Binder design against the Vibrio DUF1801 domain-containing protein

The target is a DUF1801 domain-containing protein from Vibrio.

Target sequence: MMIETDSQIENLLSDFKMTNLELFQVITELRKTVKESLPTIEEAVKYGGLVFLKEGELLGGIFLRKAFVTMEFSFGNELQDPNNLLEGTGKFRRNIKFRNLDDIDTKLAKYYIEQVYT

Starting binder sequence: MSEELKKRIEEAEEFVDSFVELYKYYKDKFSGDKGVNTDDIIEEVAKELSKVDPKFAKELLDALLFVGLDDYEEMRDMSKKHLVSVLKEQAQ

Computed backbone of the complex, before any changes:
Amino acid sequence: MMIETDSQIENLLSDFKMTNLELFQVITELRKTVKESLPTIEEAVKYGGLVFLKEGELLGGIFLRKAFVTMEFSFGNELQDPNNLLEGTGKFRRNIKFRNLDDIDTKLAKYYIEQVYT
Amino acid sequence: MSEELKKRIEEAEEFVDSFVELYKYYKDKFSGDKGVNTDDIIEEVAKELSKVDPKFAKELLDALLFVGLDDYEEMRDMSKKHLVSVLKEQAQ
Repeated sequence: MMIETDSQIENLLSDFKMTNLELFQVITELRKTVKESLPTIEEAVKYGGLVFLKEGELLGGIFLRKAFVTMEFSFGNELQDPNNLLEGTGKFRRNIKFRNLDDIDTKLAKYYIEQVYT
Repeated sequence: MSEELKKRIEEAEEFVDSFVELYKYYKDKFSGDKGVNTDDIIEEVAKELSKVDPKFAKELLDALLFVGLDDYEEMRDMSKKHLVSVLKEQAQ
């Protein structure tokens, strides 16, 4: 349960690091920002990525792709997006793609994270 | 690994291949329709393929509505890994 989930997270992150160190660093920074925004957020491994839950609801996740990290926002349609940085064609879900550490700042990751993880 | 699990894994991988090909077909078919989004297409494909395997269809629907993949091969890879993981977890 909780212990097994922590072990699954450790294994996932180890796999990400072995797969792409630079993108792993992006994942680590995004995760840190989420936890700074809401320290009590629940984390789990699902669909090959790190997902975040509040009161049983999946709010989003961080996924390693071949050329970027994607951060998914389950209800991204509800977020303020004045610079049109959110991507996605779903009814609710939106995402942001991060190709390097600089993208975290230039794509305003903290701005979107703080709207979701409160 | 049991022969039953091996066969079920093969069925899952074939199911995913069918899912991705049908998704490609509908995405191309509706490429000019502004009222149709990727979630609509995923829902329609899952509904159609639930006739083949309702458990696999539900698992892929839930995963793909959450993950939002743009690339067909990443969709295929994630979907296969997900169904295989579900089957292995059930087999314990």

All structures here are computed models, and the binding outcomes drawn from them are predictions rather than measurements.

1. The variant p.Asp39Pro/p.Asp70Glu is made from the starting binder, our first parent (the best design so far). Binder Asp39, in helix 2, rests against target Gly90 and hydrogen-bonds to the backbone of target Lys91, while binder Asp70, in a loop, forms a salt bridge with target Lys97. Predicted binding with this pair worsens. Pro39 only grazes Gly90, Glu70 finds no steady partner, and binder Thr38 and Asp40 lose their links to target Thr89 and Lys91. Proline cannot make aspartate's side-chain hydrogen bond, but either replacement could be responsible.

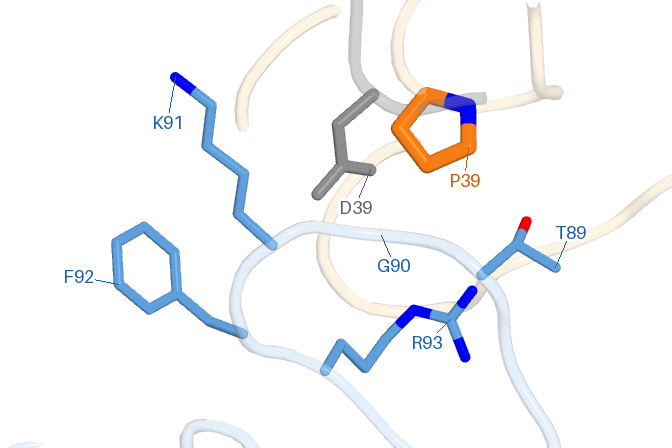
The p.Asp39Pro site, with the old side chain in gray, the new one in orange and target residues Thr89 to Arg93 in blue. Throughout, dashed lines are the polar contacts of just the one model drawn; the discussion ignores those that don't recur across predictions.

2. In p.Phe66Val/p.Met78Lys, the helix 3 residue Phe66 starts out nestled against target Tyr47, Val51, Leu58, Gly60 and Phe63, and Met78 of helix 4 just brushes Tyr47. With both replacements present, the binder's hold is expected to loosen greatly. The model cannot place this variant with confidence. Valine is probably too short to cover this largely hydrophobic patch, although the added lysine may contribute.

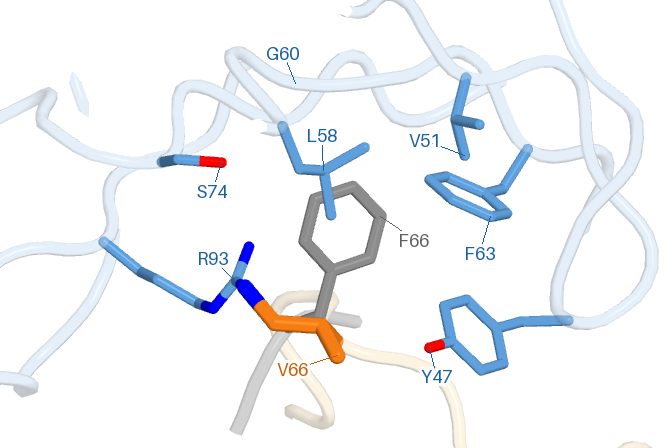
The p.Phe66Val site among target Tyr47, Val51, Leu58, Gly60 and Phe63.

3. The replacement p.Asp39Gln changes only the binder aspartate that meets target Gly90 and the Lys91 backbone. In predicted binding, this variant falls far below the parent. No reliable binding arrangement emerges. Glutamine is both longer and neutral, so the short reach of aspartate, its charge, or both seem to matter beside this basic target loop.

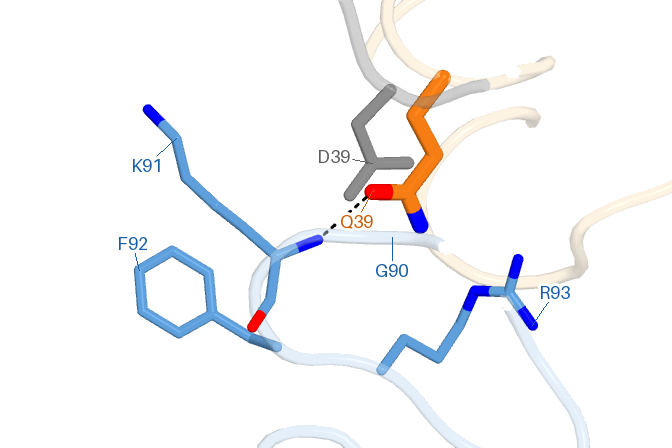
The p.Asp39Gln site beside target Gly90, Lys91, Phe92 and Arg93.

4. With p.Leu69Phe, an aromatic ring replaces a binder loop leucine that lies against target Arg65. In this binder, the replacement leaves predicted binding about the same, and it is not kept. Phe69 has no steady contact. Binder Glu74 trades a hydrogen bond to the backbone of target Lys66 for a salt bridge with Arg65, and binder Asn37 and Asp39 gain contacts with target Thr89 and Lys91. The gains and losses may simply cancel.

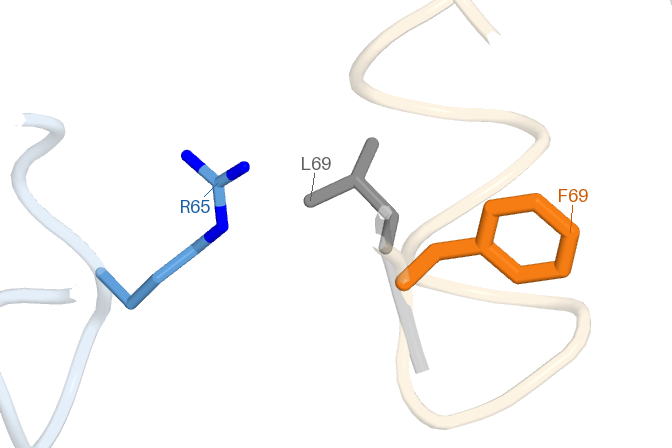
The p.Leu69Phe site with target Arg65.

5. The replacement p.Phe66Trp enlarges the binder ring that sits on the target patch around Tyr47, Leu58 and Phe63. Modelled binding with tryptophan worsens. Trp66 keeps the old partners, reaches target Gly61 and adds a hydrogen bond from its backbone to target Arg93, so the contacts do not explain the loss. The larger ring may fit less comfortably, a reminder that touching more of the target need not help.

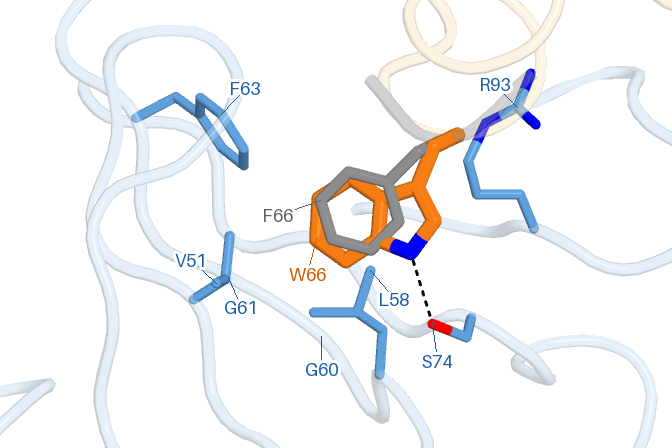
The p.Phe66Trp site with target Val51, Leu58, Gly60, Gly61, Phe63 and Arg93.

6. The variant p.Leu64Met/p.Phe66Trp/p.Glu74Asp combines that tryptophan with two conservative replacements. In the parent, Leu64 of helix 3 grazes target Arg93, Phe66 covers the hydrophobic patch, and Glu74 of helix 4 touches target Arg65 and the Lys66 backbone. Provided all three are present, the hold is predicted to loosen. The binder's placement is uncertain, so no new contacts can be read. Tryptophan is a plausible contributor, since it is unfavorable alone.

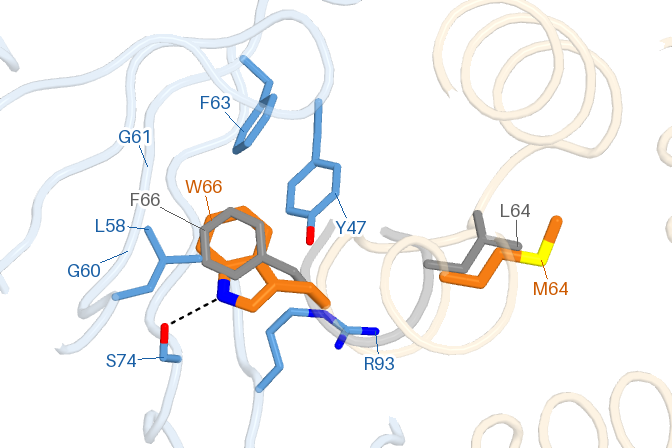
The p.Phe66Trp/p.Leu64Met sites with target Tyr47, Leu58, Phe63 and Arg93.

7. The replacement p.Ala63Met lengthens a helix 3 side chain that touches target Tyr47. This variant outperforms the parent in predicted binding and becomes the new parent. Met63 still lies against Tyr47, and its flexible, sulfur-containing chain probably covers the ring better than a methyl group does. Elsewhere, binder Asn37 and Asp39 settle against target Lys91 and binder Met78 against target Arg65, while binder Glu74 loses its hydrogen bond to target Lys66.

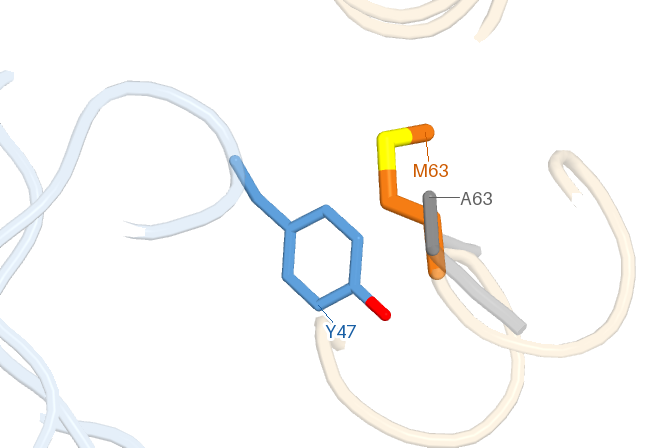
The p.Ala63Met site next to target Tyr47.

8. Consider p.Asp39Glu/p.Phe66Lys/p.Gly68Ala. In this parent, Asp39 touches target Gly90 and Lys91 and pairs with Arg93, Phe66 occupies the hydrophobic patch, and the backbone of loop residue Gly68 hydrogen-bonds to target Glu72. The combination sharply reduces predicted binding. No dependable model of the complex results. Putting a charged lysine on a nonpolar surface is a likely cause, though the other replacements cannot be cleared.

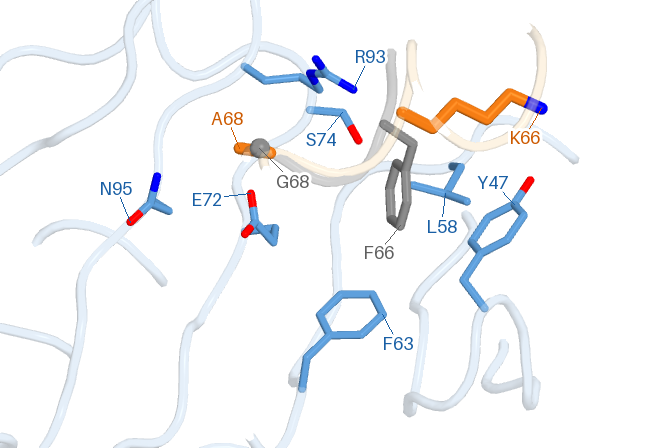
The p.Phe66Lys/p.Gly68Ala sites with target Tyr47, Leu58, Phe63, Glu72 and Asn95.

9. The replacement p.Met63Pro exchanges the binder methionine that lies against target Tyr47. Computed binding with proline worsens. Pro63 still touches Tyr47, but binder Gly68 loses its hydrogen bond to target Glu72, and binder Met78 leaves target Arg65. Proline lacks an amide hydrogen and restricts the backbone, so it may distort helix 3 and the loop that follows.

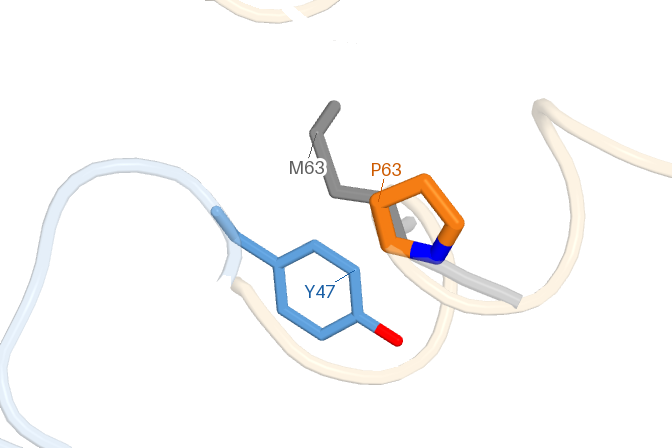
The p.Met63Pro site next to target Tyr47.

10. The variant p.Thr38Leu/p.Leu64Met/p.Leu65Tyr replaces a helix 2 threonine that hydrogen-bonds to target Thr89, along with two helix 3 leucines that only skim target Arg93 in this parent. With these present, the hold is expected to loosen greatly. Leu38 has no steady contact, the Met64 backbone bonds to Arg93, and Tyr65 lies against target Tyr47 and Phe63. Binder Asp39 and Glu43 lose contacts with target Lys91, as does binder Gly68 with target Glu72. Losing the threonine hydroxyl may hurt, or the tyrosine may shift the binder by crowding the patch.

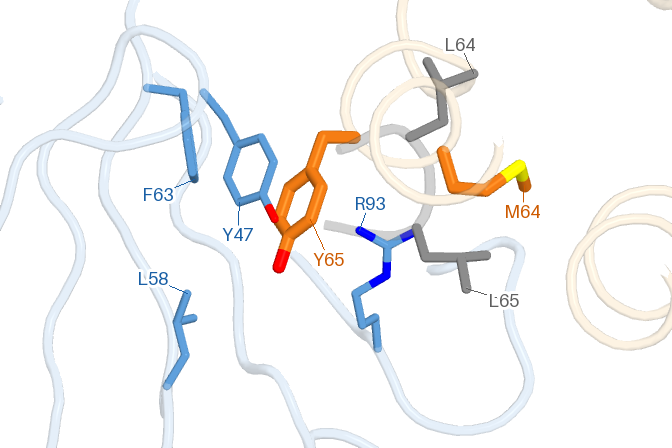
The p.Leu65Tyr/p.Leu64Met sites with target Tyr47, Leu58, Phe63 and Arg93, the parent superimposed on the variant's pose.

11. In p.Asp39Glu/p.Leu65Met, the outgoing aspartate engages target Gly90, Lys91 and Arg93, and the outgoing leucine scarcely reaches Arg93. The variant's modelled binding underperforms the parent's. Glu39 keeps the same contacts, and the Met65 backbone bonds to Arg93. However, binder Asp40 and Glu43 lose their salt bridges to Lys91, and binder Asp70 loses its bridge to target Lys97. Glutamate's extra methylene may displace these charge pairs, although its effect is not isolated.

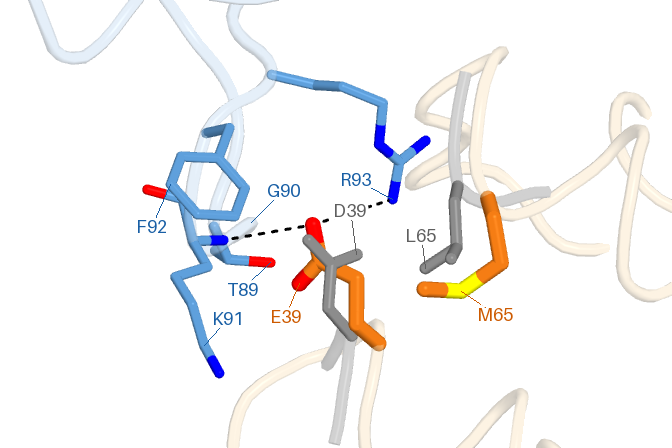
The p.Asp39Glu/p.Leu65Met sites along target Thr89 to Arg93.

12. The variant p.Phe66Glu/p.Asp70Phe/p.Met78Arg redistributes charge. Binder Phe66 covers the hydrophobic patch, binder Asp70 pairs with target Lys97 while lying near the like-charged target Glu87, and binder Met78 rests on target Arg65. Together the replacements greatly reduce predicted binding. The model finds no convincing placement. A carboxylate on the patch, a lost salt bridge and an arginine facing another arginine could each be costly.

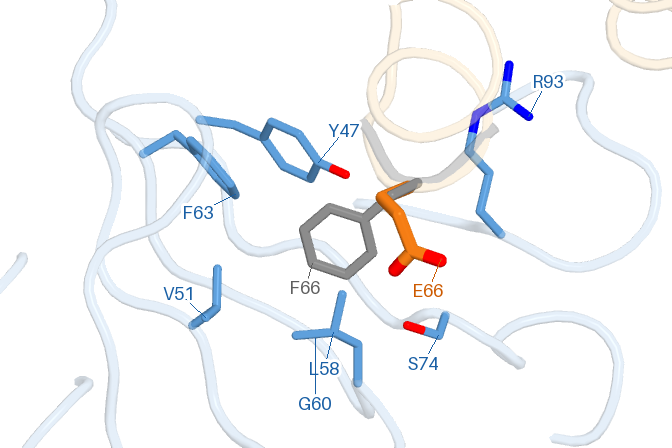
The p.Phe66Glu site with target Tyr47, Val51, Leu58, Gly60 and Phe63, the variant superimposed on the parent's pose.

13. Now take p.Thr38Gln/p.Leu65Gln/p.Gly68Ser. In the parent, Thr38 hydrogen-bonds to target Thr89, Leu65 grazes target Arg93, and the Gly68 backbone bonds to target Glu72. Predicted binding with this set improves, and it becomes the parent. Gln38 bonds to Arg93 and makes a backbone-to-backbone bond with Thr89. The backbones of binder Leu64, Gln65 and Val67 also bond to Arg93. Ser68 keeps the backbone link, adds hydrogen bonds to target Glu72 and Asn95, and rests against the latter. This polar network seems to outweigh the lost salt bridges from binder Asp40 and Glu43 to target Lys91, but no single replacement can take the credit.

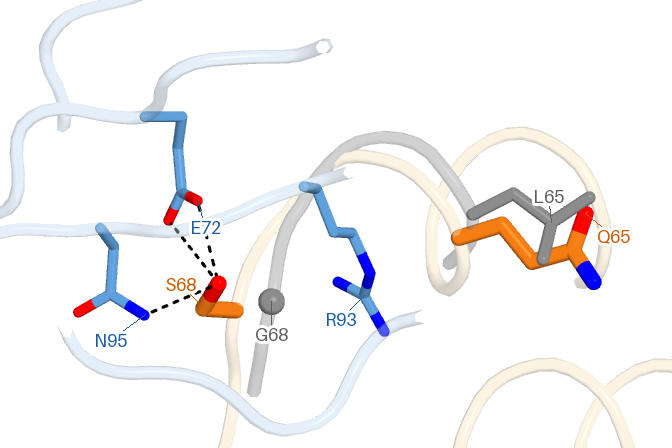
The p.Gly68Ser/p.Leu65Gln sites with target Glu72, Arg93 and Asn95.

14. The variant p.Leu64Phe/p.Leu69Ser/p.Glu74Asp alters Leu64, whose backbone bonds to target Arg93, and two partners of target Arg65: Leu69 lies against it and Glu74 forms a salt bridge with it. Provided these replacements are present, the hold is predicted to loosen. Phe64 keeps the backbone bond, Ser69 has no stable partner, and Asp74 touches Arg65 without the bridge. Binder Met78 gains contact with Arg65, while binder Ser68 no longer rests against target Asn95. Aspartate may be too short for the charge pair, though that is only one possible cause.

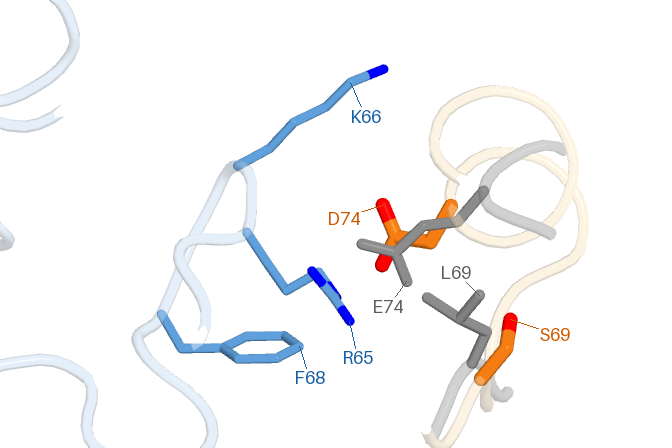
The p.Glu74Asp/p.Leu69Ser sites with target Arg65, Lys66 and Phe68.

15. The replacement p.Gln65Glu puts a negative charge on a binder residue whose backbone bonds to target Arg93. This variant's predicted binding roughly parallels that of the parent, which is retained. Glu65 keeps the bond but forms no salt bridge, and binder Val67 loses its own bond to Arg93. Because the contact runs through the backbone, swapping amide for acid probably matters little.

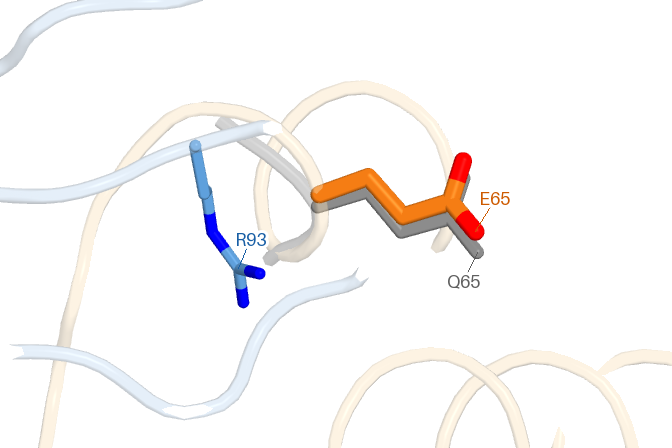
The p.Gln65Glu site beside target Arg93.

16. In p.Asn37His/p.Gln65Met/p.Phe66Leu, the outgoing residues are Asn37, in a loop against target Lys91, Gln65, with its backbone bond to target Arg93, and Phe66, on the hydrophobic patch. In this binder, the set reduces computed binding. His37 stays against Lys91, and binder Asp40 regains its bridge there, but Met65 only brushes Arg93 and Leu66 misses target Val51. Leucine plausibly fills the patch less completely than phenylalanine, although the lost backbone bond may also count.

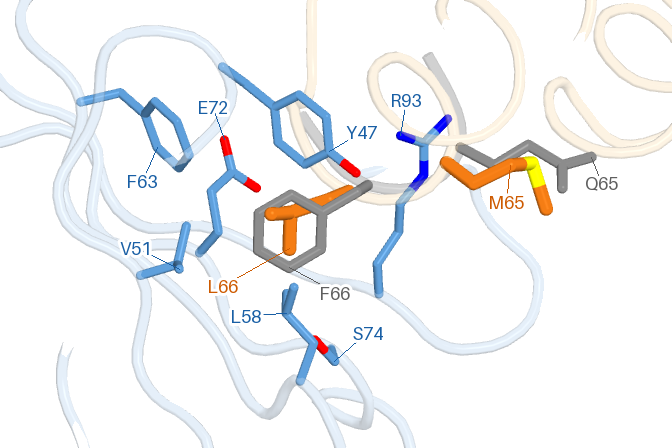
The p.Phe66Leu/p.Gln65Met sites with target Tyr47, Val51, Leu58, Phe63 and Arg93.

17. The replacement p.Met63Val puts a branched side chain where the binder's methionine meets target Tyr47. Modelled binding with valine worsens. Val63 still touches Tyr47, but contacts rearrange farther away: binder Gln38 loses its bond to target Arg93, and binder Asn37 takes over from Asp39 against target Gly90. Valine is shorter and less suited to a helix. Since methionine also beats alanine and proline, reach toward the tyrosine probably matters.

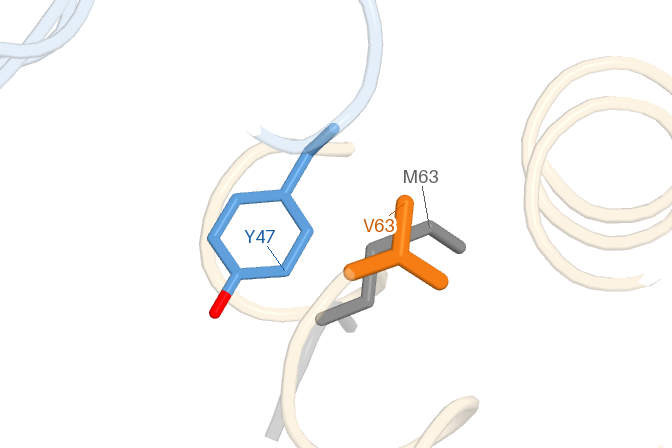
The p.Met63Val site next to target Tyr47.

18. The variant p.Asn37Asp/p.Leu69Phe changes two binder loop residues, which rest against target Lys91 and Arg65 respectively. With both present, the hold is expected to tighten, and both are carried forward. Asp37 adds a salt bridge to Lys91, binder Asp40 regains its own, and Phe69 merely grazes target Arg93. Binder Ser68 gains a backbone bond to Arg65 but loses its hydrogen bond to target Asn95, and binder Gln38 loses its bond to target Thr89. The new charge pair is the likelier cause, since p.Leu69Phe alone makes little difference, though that comparison involves an earlier parent.

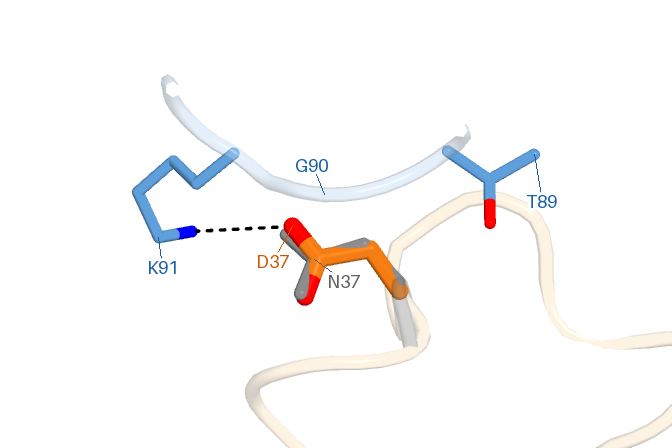
The p.Asn37Asp site with target Thr89, Gly90 and Lys91.

The best design overall is variant 18, which carries p.Asn37Asp/p.Thr38Gln/p.Ala63Met/p.Leu65Gln/p.Gly68Ser/p.Leu69Phe. Its predicted binding is far better than that of the starting binder, and its interface is modelled with confidence.

Final binder sequence: MSEELKKRIEEAEEFVDSFVELYKYYKDKFSGDKGVDQDDIIEEVAKELSKVDPKFAKELLDMLQFVSFDDYEEMRDMSKKHLVSVLKEQAQ

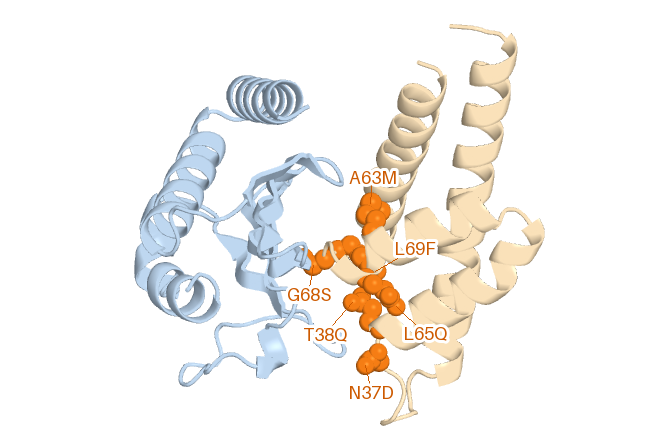
The whole final complex, with the target in pale blue, the binder in pale orange and the side chains that differ from the start as orange spheres.

What does this target want from a binder? The predictions favor a hydrophobic anchor of the proper size: binder Phe66 on target Tyr47, Val51, Leu58, Gly60 and Phe63. Tryptophan there is less favorable, as is every combination containing leucine, valine or a charged residue at that position. Beside the anchor, binder position 63 does better with a long, flexible methionine than with alanine, valine or proline. Binder Val67 and His82 also touch Tyr47, but their preferences are untested.

Around the anchor, the predictions favor acidic side chains facing the target's basic ones. Binder Asp37 and Asp40 pair with target Lys91, binder Asp39 with target Arg93, binder Asp70 with target Lys97, and binder Glu74 with target Arg65. The evidence is most direct for Asp39. Length appears to matter as well as charge, since every variant that swaps aspartate and glutamate fares worse, although always alongside other replacements.

The predictions also favor binder Gln38, Gln65 and Ser68 as a group, hydrogen-bonding to target Arg93 and Glu72, with glutamate tolerated at binder position 65. They argue against resizing or charging the anchor, replacing Asp39, or shortening Met63.